The target was a PH domain-containing protein from Actinomycetes.

Target sequence (residues cited without a prefix): MRTKPATAAEVDAWLTVLHRRGHLHDVQAHPDGTWTVQERPTDAPWTLHHPVLAMDWIAQVVHRARAGQRNGRR

Starting antibody Fv (heavy chain H: and light chain L:, each numbered sequentially): VH: QVQLVQSGAEVKKPGASVKVSCKASGYTFTYYDIHWVRQAPGQGLEWMGYIDPDDGDTSYHQNFKDRVTMTRDTSISTAYMELSRLRSDDTAVYYCARELGLFDTPIGLDIWGQGTTVTVSS VL: DIVMSQSPSSLSASVGDRVTITCKSSQSLYDSELELNLLAWYQQKPGKSPKLLIYWAKIRGSGVPDRFSGSGSGTDFTLTISSLQPEDFATYYCQQSYSPITFGQGTKLEIK

Backbone model:
């Protein structure tokens, strides 16, 4: 239900999954509740400042990753 | 803000078809799979299948494969489920729901439509 | 298909009680690479759509109260409500997320 804000715990879980599946090059969680992320080694690092915006970015990463996975559909 | 709004209730006779629509708003339609799940009166939830709205590819449960067609129109952010050769035990509430997830790392269905009651009676 | 079995089928409890609902799958839901389980829990009130409570067995969805928690791994999973509130009267479903998706038969929770 996205009528309520995403939480930092959801963002942390998703970034961990994406990193372990090889869809993110680097992830750093910061004490101030932000995340610095780098999708590919050639990308500039980018800071996600709020869980709602972080989940929006995560959705974009998932979308791109799915294109590479289409032959493995469940 | 994020929502799925379904078409209204349907009354059908055995042998007919029904097509239920599911209009998405408040998010990027092509980023999330759309699943269809039905619930017969007083019963549990039964998964029917999903569509990837980005390329239109589908996966159907074996029980519905010969009778169900899932489609979408990305220009109006709308998914459709059509069930043919209806019989009385197809009487149910039909839900659409979205899912964010990799094909190998799904989460579950985080936003659901309000449901569409389909009644099949002689 | 992976069969999901919930227990109990129904229960009555009082406000403030600790409630547990169990879900067993016929096959393991554990992904060793991710170290997580592909299992979700839903709440459904009469006449309403289901609401996602828990995914990956233990991650609370946005806006879900802290009194809801999920645990378990492999084939055995538990949803716990630590202090039952009047608004928790509902039917609860587990769902495994491998293909094809299947749900448990539901557990109806009634307030005494």
């Amino acid at each position: 239900m996205r009528t309520k804000p995403a939480t930092a715990a959801e963002v942390d879980a998703w970034l961990t999954v994406l990193h372990r599946r090889g869809h993110l090059h680097d992830v750093q969680a910061h004490p101030d509740g932000t995340w610095t992320v780098q999708e590919r080694p050639t990308d500039a690092p980018w800071t996600l400042h709020h869980p709602v915006l972080a989940m929006d970015w995560i959705a974009q990463v998932v979308h791109r990753a799915r294109a590479g996975q289409r032959n493995g559909r469940r | 803000q994020v929502q799925l709004v379904q078409s209204g209730a349907e009354v059908k006779k055995p042998g007919a078809s029904v097509k239920v629509s599911c209009k998405a708003s408040g998010y990027t339609f092509t980023y999330y799979d759309i699943h269809w799940v039905r619930q017969a009166p007083g019963q549990g939830l039964e998964w029917m299948g999903y569509i990837d709205p980005d390329d239109g590819d589908t996966s159907y449960h074996q029980n519905f494969k010969d009778r169900v067609t899932m489609t979408r129109d990305t220009s109006i952010s709308t998914a459709y489920m059509e069930l043919s050769r209806l019989r009385s035990d197809d009487t149910a509430v039909y839900y659409c729901a979205r899912e964010l997830g990799l094909f190998d790392t799904p989460i579950g269905l985080d936003i659901w439509g309000q449901g569409t009651t389909v009644t099949v009676s002689s | 298909d992976i069969v999901m079995s919930q227990s109990p089928s129904s229960l009555s409890a009082s406000v403030g009680d600790r409630v547990t609902i169990t879900c067993k799958s016929s096959q393991s839901l554990y992904d060793s690479e991710l170290e997580l389980n592909l299992l979700a829990w839903y709440q459904q009130k009469p006449g309403k759509s289901p609401k996602l409570l828990i995914y990956w067995a233990k991650i609370r969805g946005s806006g879900v109260p802290d009194r809801f928690s999920g645990s378990g791994s492999g084939t055995d999973f538990t949803l716990t409500i630590s202090s039952l509130q009047p608004e928790d009267f509902a039917t609860y479903y587990c769902q495994q997320s491998y293909s094809p998706i299947t749900f448990g038969q539901g557990t109806k929770l009634e307030i005494k």

All structures and effects came from computing and comparing predicted interfaces, not from measurement.

The first mutant, H:G101E in CDR-H3, was predicted to be neutral. The glycine backbone had hydrogen-bonded to R66, whereas the glutamate only grazed that arginine. The binder shifted, bringing H:L102 against W14, V17 and L18 but breaking the L:E33 salt bridge to R21. Gains and losses may have cancelled, and the starting sequence remained the working design.

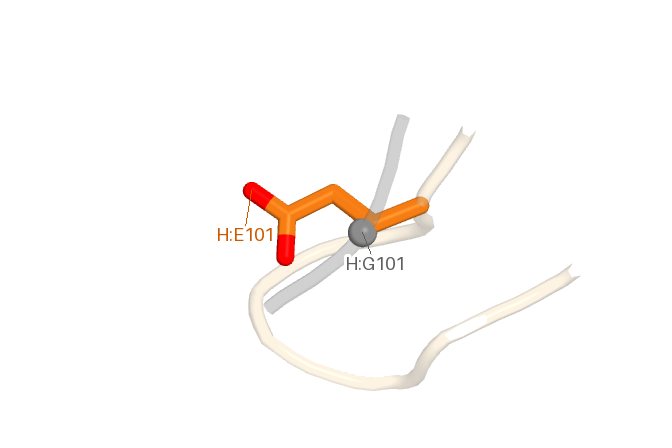
H:G101E, with the old binder laid onto the new pose and no target residue near enough to draw; close-ups show old side chains in gray, new ones in orange and target residues in blue. Here and below, any dashes link polar atoms that lie close in one sampled model; the discussion ignores those that don't recur across predictions.

With H:F103E, in the same loop, the modelled interface improved. The phenylalanine had rested against R66, Q69 and R73, while the glutamate found no stable partner, so direct contacts did not explain the gain. A negative charge plausibly suited these arginine-rich surroundings better than an aromatic ring. This mutant became the working design.

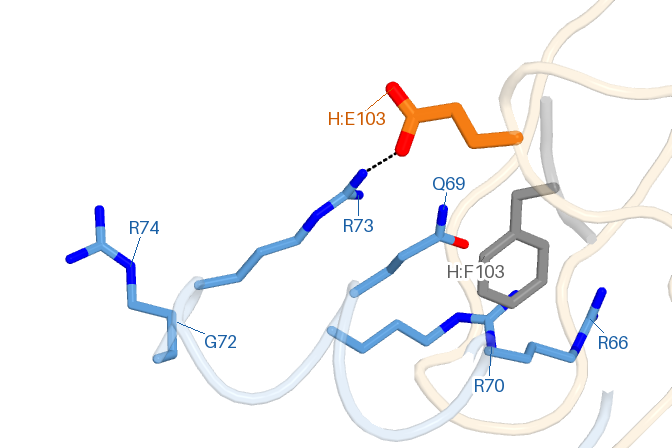
H:F103E beside target residues R66, Q69, R70, R73 and R74.

Combining H:Y27L and H:Y31S in CDR-H1 with H:D54E in CDR-H2 was predicted to be deleterious. H:L27 lost a marginal contact with M1, and H:S31 exchanged the tyrosine's packing against H63 for a backbone hydrogen bond to R66. H:E54 lay against R70 as the aspartate had. Removing the ring from H63 may have mattered, but no swap was isolated, and the mutant was set aside.

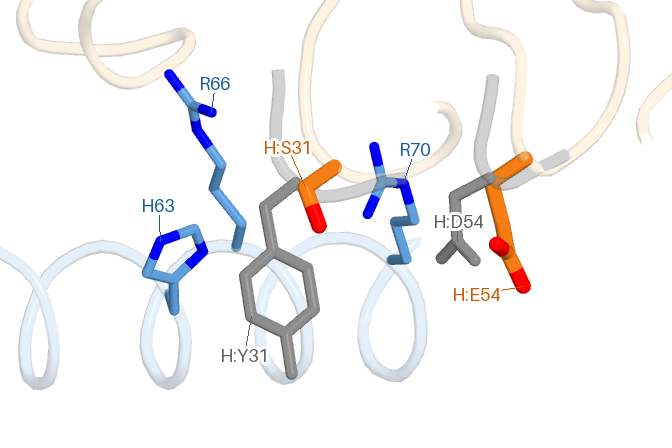
H:Y31S and H:D54E with target residues H63, R66 and R70.

The next mutant carried H:E103Q, L:E35Q in CDR-L1 and L:S62Y in CDR-L2, and its modelled interface deteriorated. H:Q103 gained a backbone hydrogen bond to Q69, but L:Q35 reduced a salt bridge with R20 to a hydrogen bond, and L:Y62 lost the serine's contact with K4. The pose also moved, separating H:D52 and H:D54 from R70. Removing negative charges probably suited this basic surface poorly.

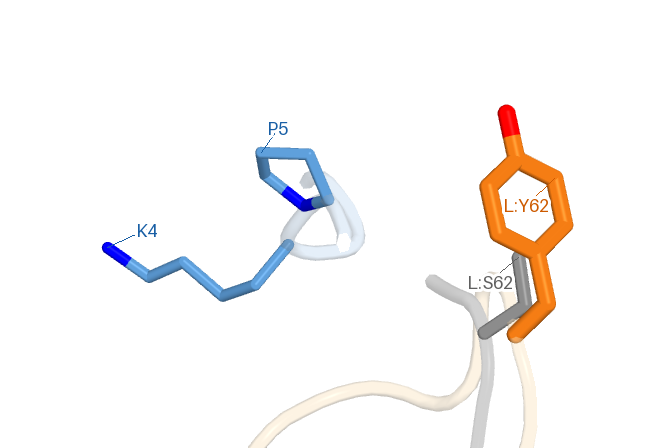
L:S62Y near target residues K4 and P5.

Pairing H:D54E with L:G61A in CDR-L2 was predicted to be beneficial. The longer acid still lay against R70, the alanine brushed E10 where glycine had made no lasting contact, and H:L102 now reached Q69. These modest changes did not reveal which swap was responsible. Both entered the working design.

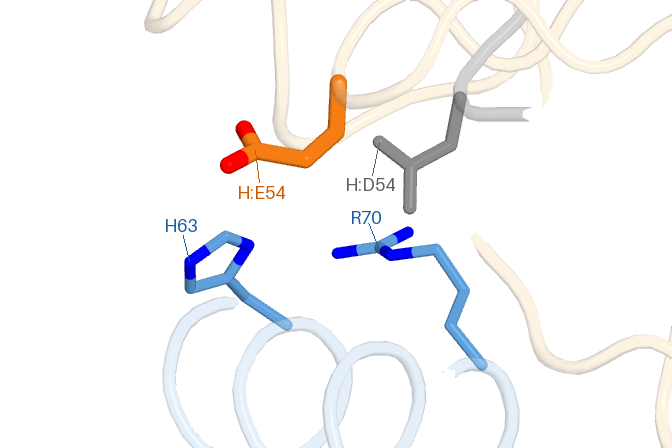
H:D54E with target residues H63 and R70.

When H:D33N in CDR-H1 was combined with L:D31S in CDR-L1, the modelled interface deteriorated sharply. The asparagine held R66 by a hydrogen bond in place of a salt bridge, and the serine gave up the aspartate's salt bridge to R21. H:D104 and H:T105 also lost hydrogen bonds to R21, suggesting that much of the cost lay in unravelling the network around that arginine.

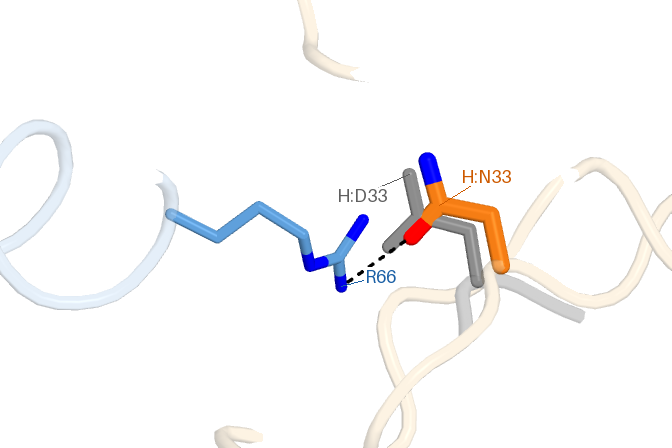
H:D33N beside target residue R66.

A mutant joining H:D33N to H:T105I in CDR-H3 and L:L36R in CDR-L1 was predicted to be strongly deleterious. Here H:N33 had no stable hold on R66. The isoleucine packed against V17, L18 and R21 but lacked the threonine's hydrogen bond to R21, while L:R36 lay along T16 and V17. A salt bridge that H:E103 had by then formed with R73 also disappeared. Added packing apparently could not replace the polar contacts.

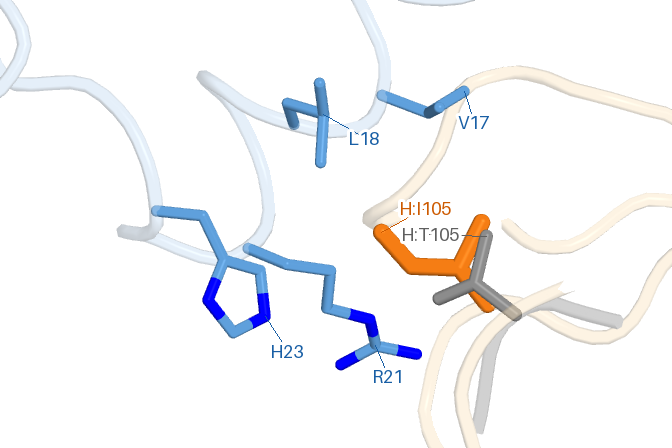
H:T105I among target residues V17, L18, R21 and H23.

With H:L100F in CDR-H3 and the framework swap L:Y55T, the modelled interface deteriorated. The phenylalanine kept the leucine's contacts with A59 and V62 and added W14. However, L:Y55 had both packed against and hydrogen-bonded to E10 and W14, and the short threonine reached neither. Losing the tyrosine seemed the likelier cause, although the swaps were not separated.

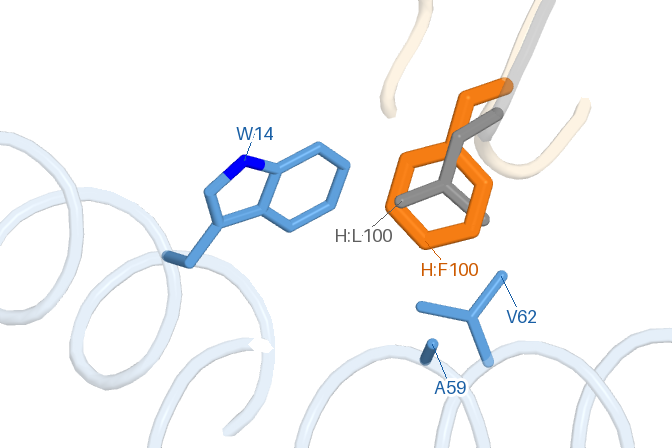
H:L100F with target residues W14, A59 and V62.

H:D33N and L:L36R were then combined with H:G108A in CDR-H3, and the modelled interface improved. H:N33 traded the R66 salt bridge for a hydrogen bond, L:R36 settled against V17, and H:A108, like the glycine, had no stable partner. Elsewhere, H:L102 moved from A65 to L18, and H:E103 gained a salt bridge to R21 and a hydrogen bond to H23. The benefit may therefore have come indirectly, through a repositioned CDR-H3. All three swaps joined the working design.

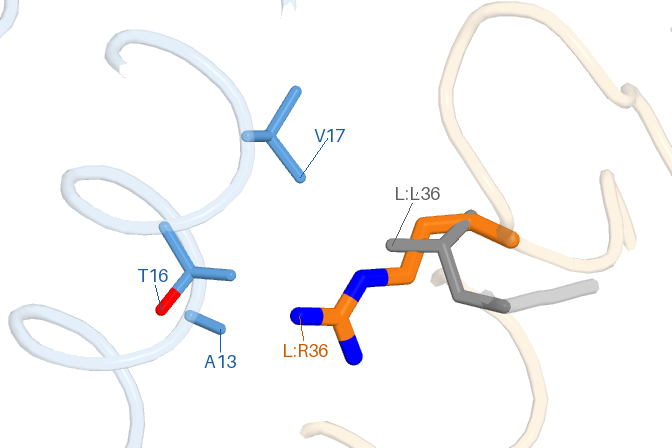
L:L36R beside target residues A13, T16 and V17.

The adjacent swaps L:Y55T and L:W56I, at the start of CDR-L2, were predicted to be severely deleterious. The two aromatic residues had covered a helical face formed by E10, A13, W14 and V17. The mutant could not be placed reliably on the target, so its contacts were unknown, but smaller, branched side chains presumably could not cover the same surface.

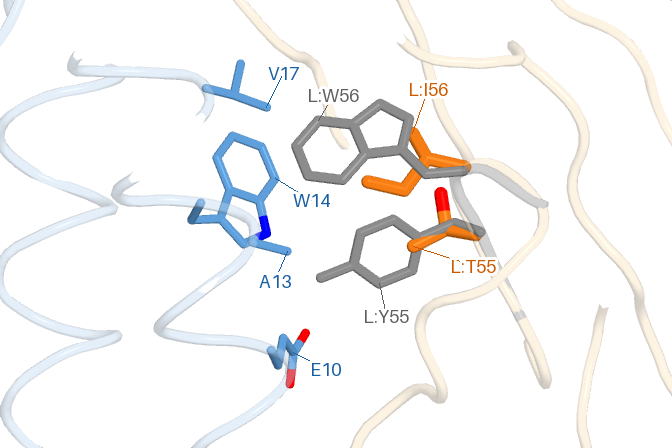
L:Y55T and L:W56I laid onto the earlier design's pose, with target residues E10, A13, W14 and V17.

On its own, L:D31S was predicted to be neutral. In this working design the aspartate no longer bridged to R21, and the serine likewise had no partner. L:E33 lost its hold on R21, while L:L34 and L:R36 gained packing against V17 and A13, respectively. The aspartate seemed dispensable here, perhaps because H:E103 now engaged R21. The swap was not retained.

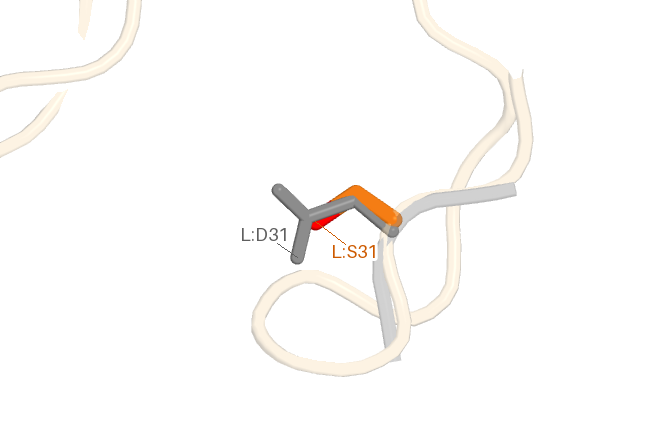
L:D31S, with no target residue close enough to be drawn.

The single swap H:E103Y made the modelled interface deteriorate markedly. Tyrosine preserved both the packing and the hydrogen bond with H23 and also touched Q69, but it could not form the salt bridge to R21. Because nothing else was swapped, this comparison pointed to charge as the glutamate's main contribution.

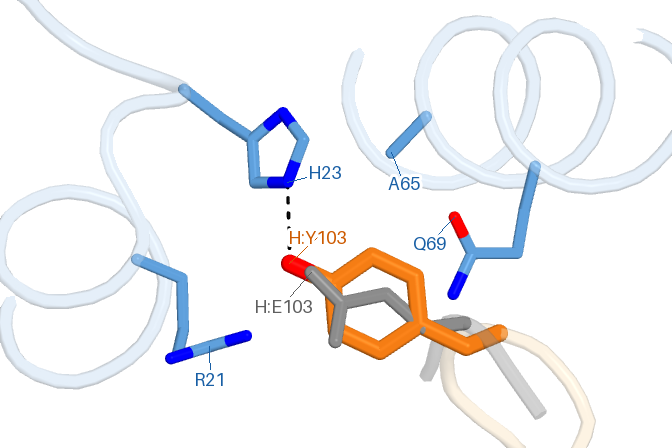
H:E103Y among target residues R21, H23, A65 and Q69.

A mutant carrying H:Y31M, H:L102E in CDR-H3 and L:W56F was predicted to be strongly deleterious. The methionine kept the contact with H63 and added R66. H:E102 formed a salt bridge to R21 and a hydrogen bond to H23, but it gave up the leucine's contact with V62 and placed a charge against W14 and L18. L:F56 retained V17 while losing the tryptophan's reach to A13 and W14. An acid in nonpolar surroundings and a smaller ring on the helix were both plausible costs.

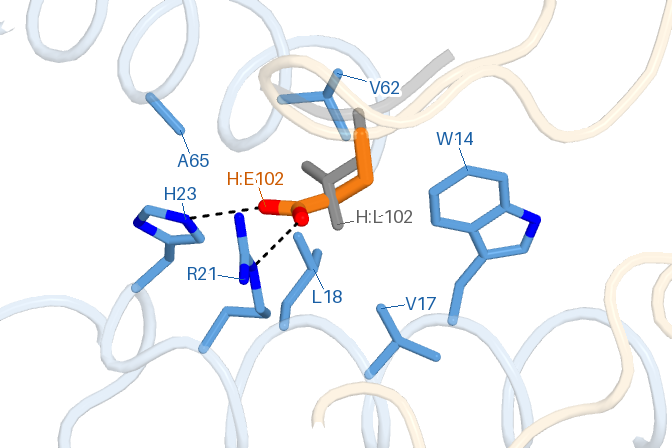
H:L102E among target residues W14, V17, L18, R21, H23 and V62.

H:E103L, together with the reversions H:E54D and L:R36L, was predicted to be highly deleterious. H:D54 still lay against R70, and L:L36 only skimmed V17. The greater change was at H:L103, which touched Q69 instead of engaging R21 and H23. This again suggested a need for the acid, although the reversions could have contributed.

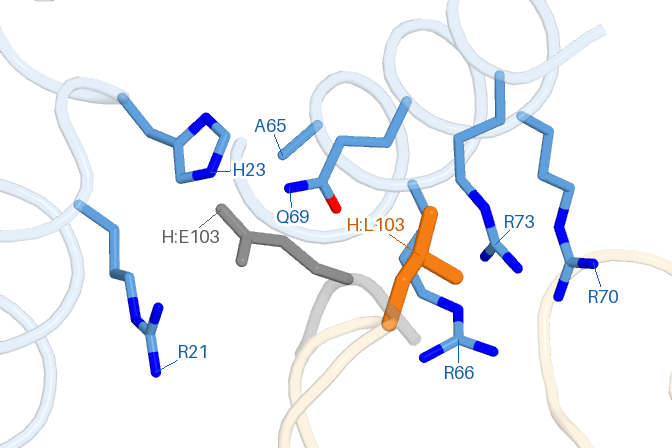
H:E103L with nearby target residues, including R21, H23, R66 and Q69.

Combining L:R36L with its CDR-L1 neighbor L:N37Y left the modelled interface essentially unchanged. Contact with V17 became marginal, and neither asparagine nor tyrosine at L:37 engaged the target. Unless the tyrosine compensated indirectly, L:R36 contributed little by itself. The working design stayed as it was.

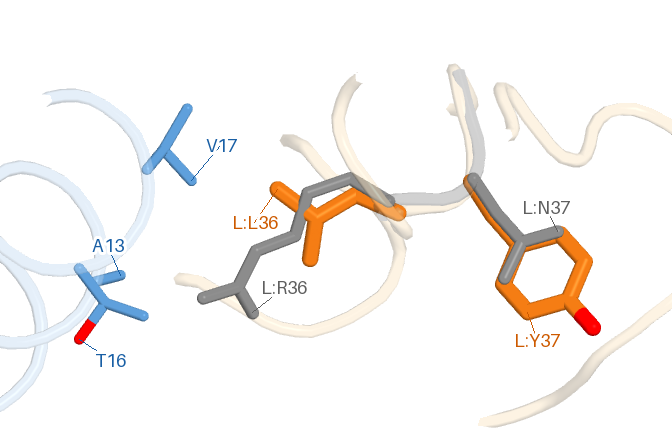
L:R36L and L:N37Y with target residues A13, T16 and V17.

When the CDR-H2 swaps H:D52Y and H:E54W were joined to H:E103Q, the modelled interface deteriorated severely. H:D52 had formed salt bridges with R66 and R70, H:E54 had rested against R70, and H:E103 had engaged R21 and H23. No dependable arrangement of the complex emerged, so the new contacts could not be assessed. Removing three acids that faced arginines was a likely cause, perhaps compounded by the bulk of the aromatic replacements.

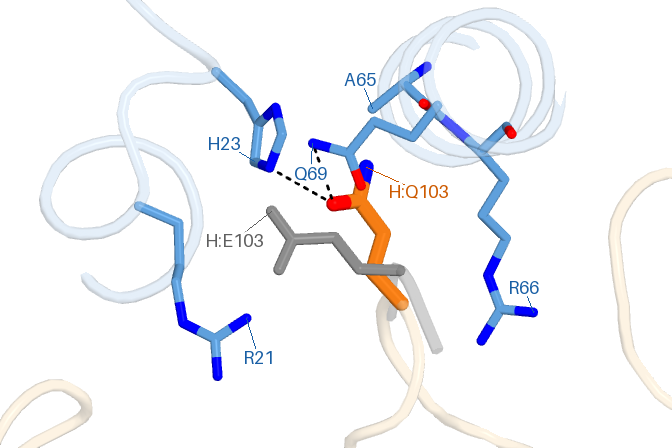
H:E103Q with target residues R21, H23, A65, R66 and Q69.

The combination of H:L102F with L:S32D and L:R36I in CDR-L1 was predicted to be deleterious. The phenylalanine kept the leucine's contacts with L18 and V62 and extended to W14, V17, R21 and H23. Meanwhile, L:D32 lost the serine's backbone hydrogen bond to R20, and L:I36 only brushed V17. Either the light-chain losses outweighed the added packing or the ring crowded its site; the contacts did not settle which. The mutant was set aside.

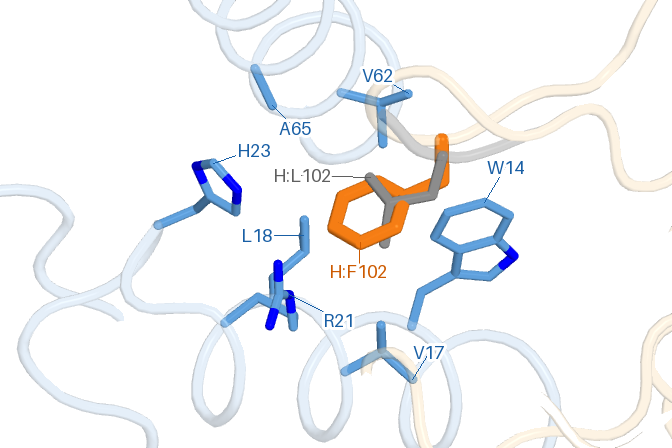
H:L102F among target residues W14, V17, L18, R21, H23 and V62.

The best design overall carried H:D33N, H:D54E, H:F103E, H:G108A, L:L36R and L:G61A. Its interface was predicted with confidence and was greatly improved over that of the starting Fv.

Final sequence: VH: QVQLVQSGAEVKKPGASVKVSCKASGYTFTYYNIHWVRQAPGQGLEWMGYIDPEDGDTSYHQNFKDRVTMTRDTSISTAYMELSRLRSDDTAVYYCARELGLEDTPIALDIWGQGTTVTVSS VL: DIVMSQSPSSLSASVGDRVTITCKSSQSLYDSELERNLLAWYQQKPGKSPKLLIYWAKIRASGVPDRFSGSGSGTDFTLTISSLQPEDFATYYCQQSYSPITFGQGTKLEIK

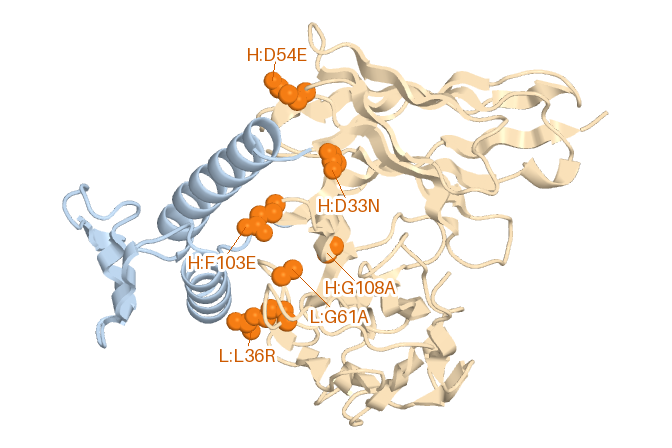
The whole final complex, with the target in pale blue, the binder in pale orange and the side chains that differ from the start as orange spheres.

Taken together, the predictions favored a binder that covered the target's nonpolar helical face and met the surrounding arginines with acids. Large aromatic side chains at L:Y55 and L:W56 covered E10, A13, W14 and V17, supported by the aliphatic L:I59, H:L100 and H:I107. H:L102 supplied a medium-sized nonpolar group against L18 and V62, and H:Y31 rested on H63. The clearest single preference was for glutamate at H:103, facing R21 and H23. Other acids lined the basic patches, with H:D52, H:E54 and H:D55 around R66, R70 and R74, and L:E33 and L:E35 at R21 and R20.

The predictions disfavored uncharged replacements for H:E103 and, on the evidence of combined swaps, shrinking the light-chain aromatic pair, placing an acid at H:102 or exchanging the CDR-H2 acids for bulky rings. Not every acid was needed, since asparagine served at H:33 and serine was tolerated at L:31 once H:E103 engaged R21. Extra packing was generally not rewarded when it came at the expense of established salt bridges or hydrogen bonds.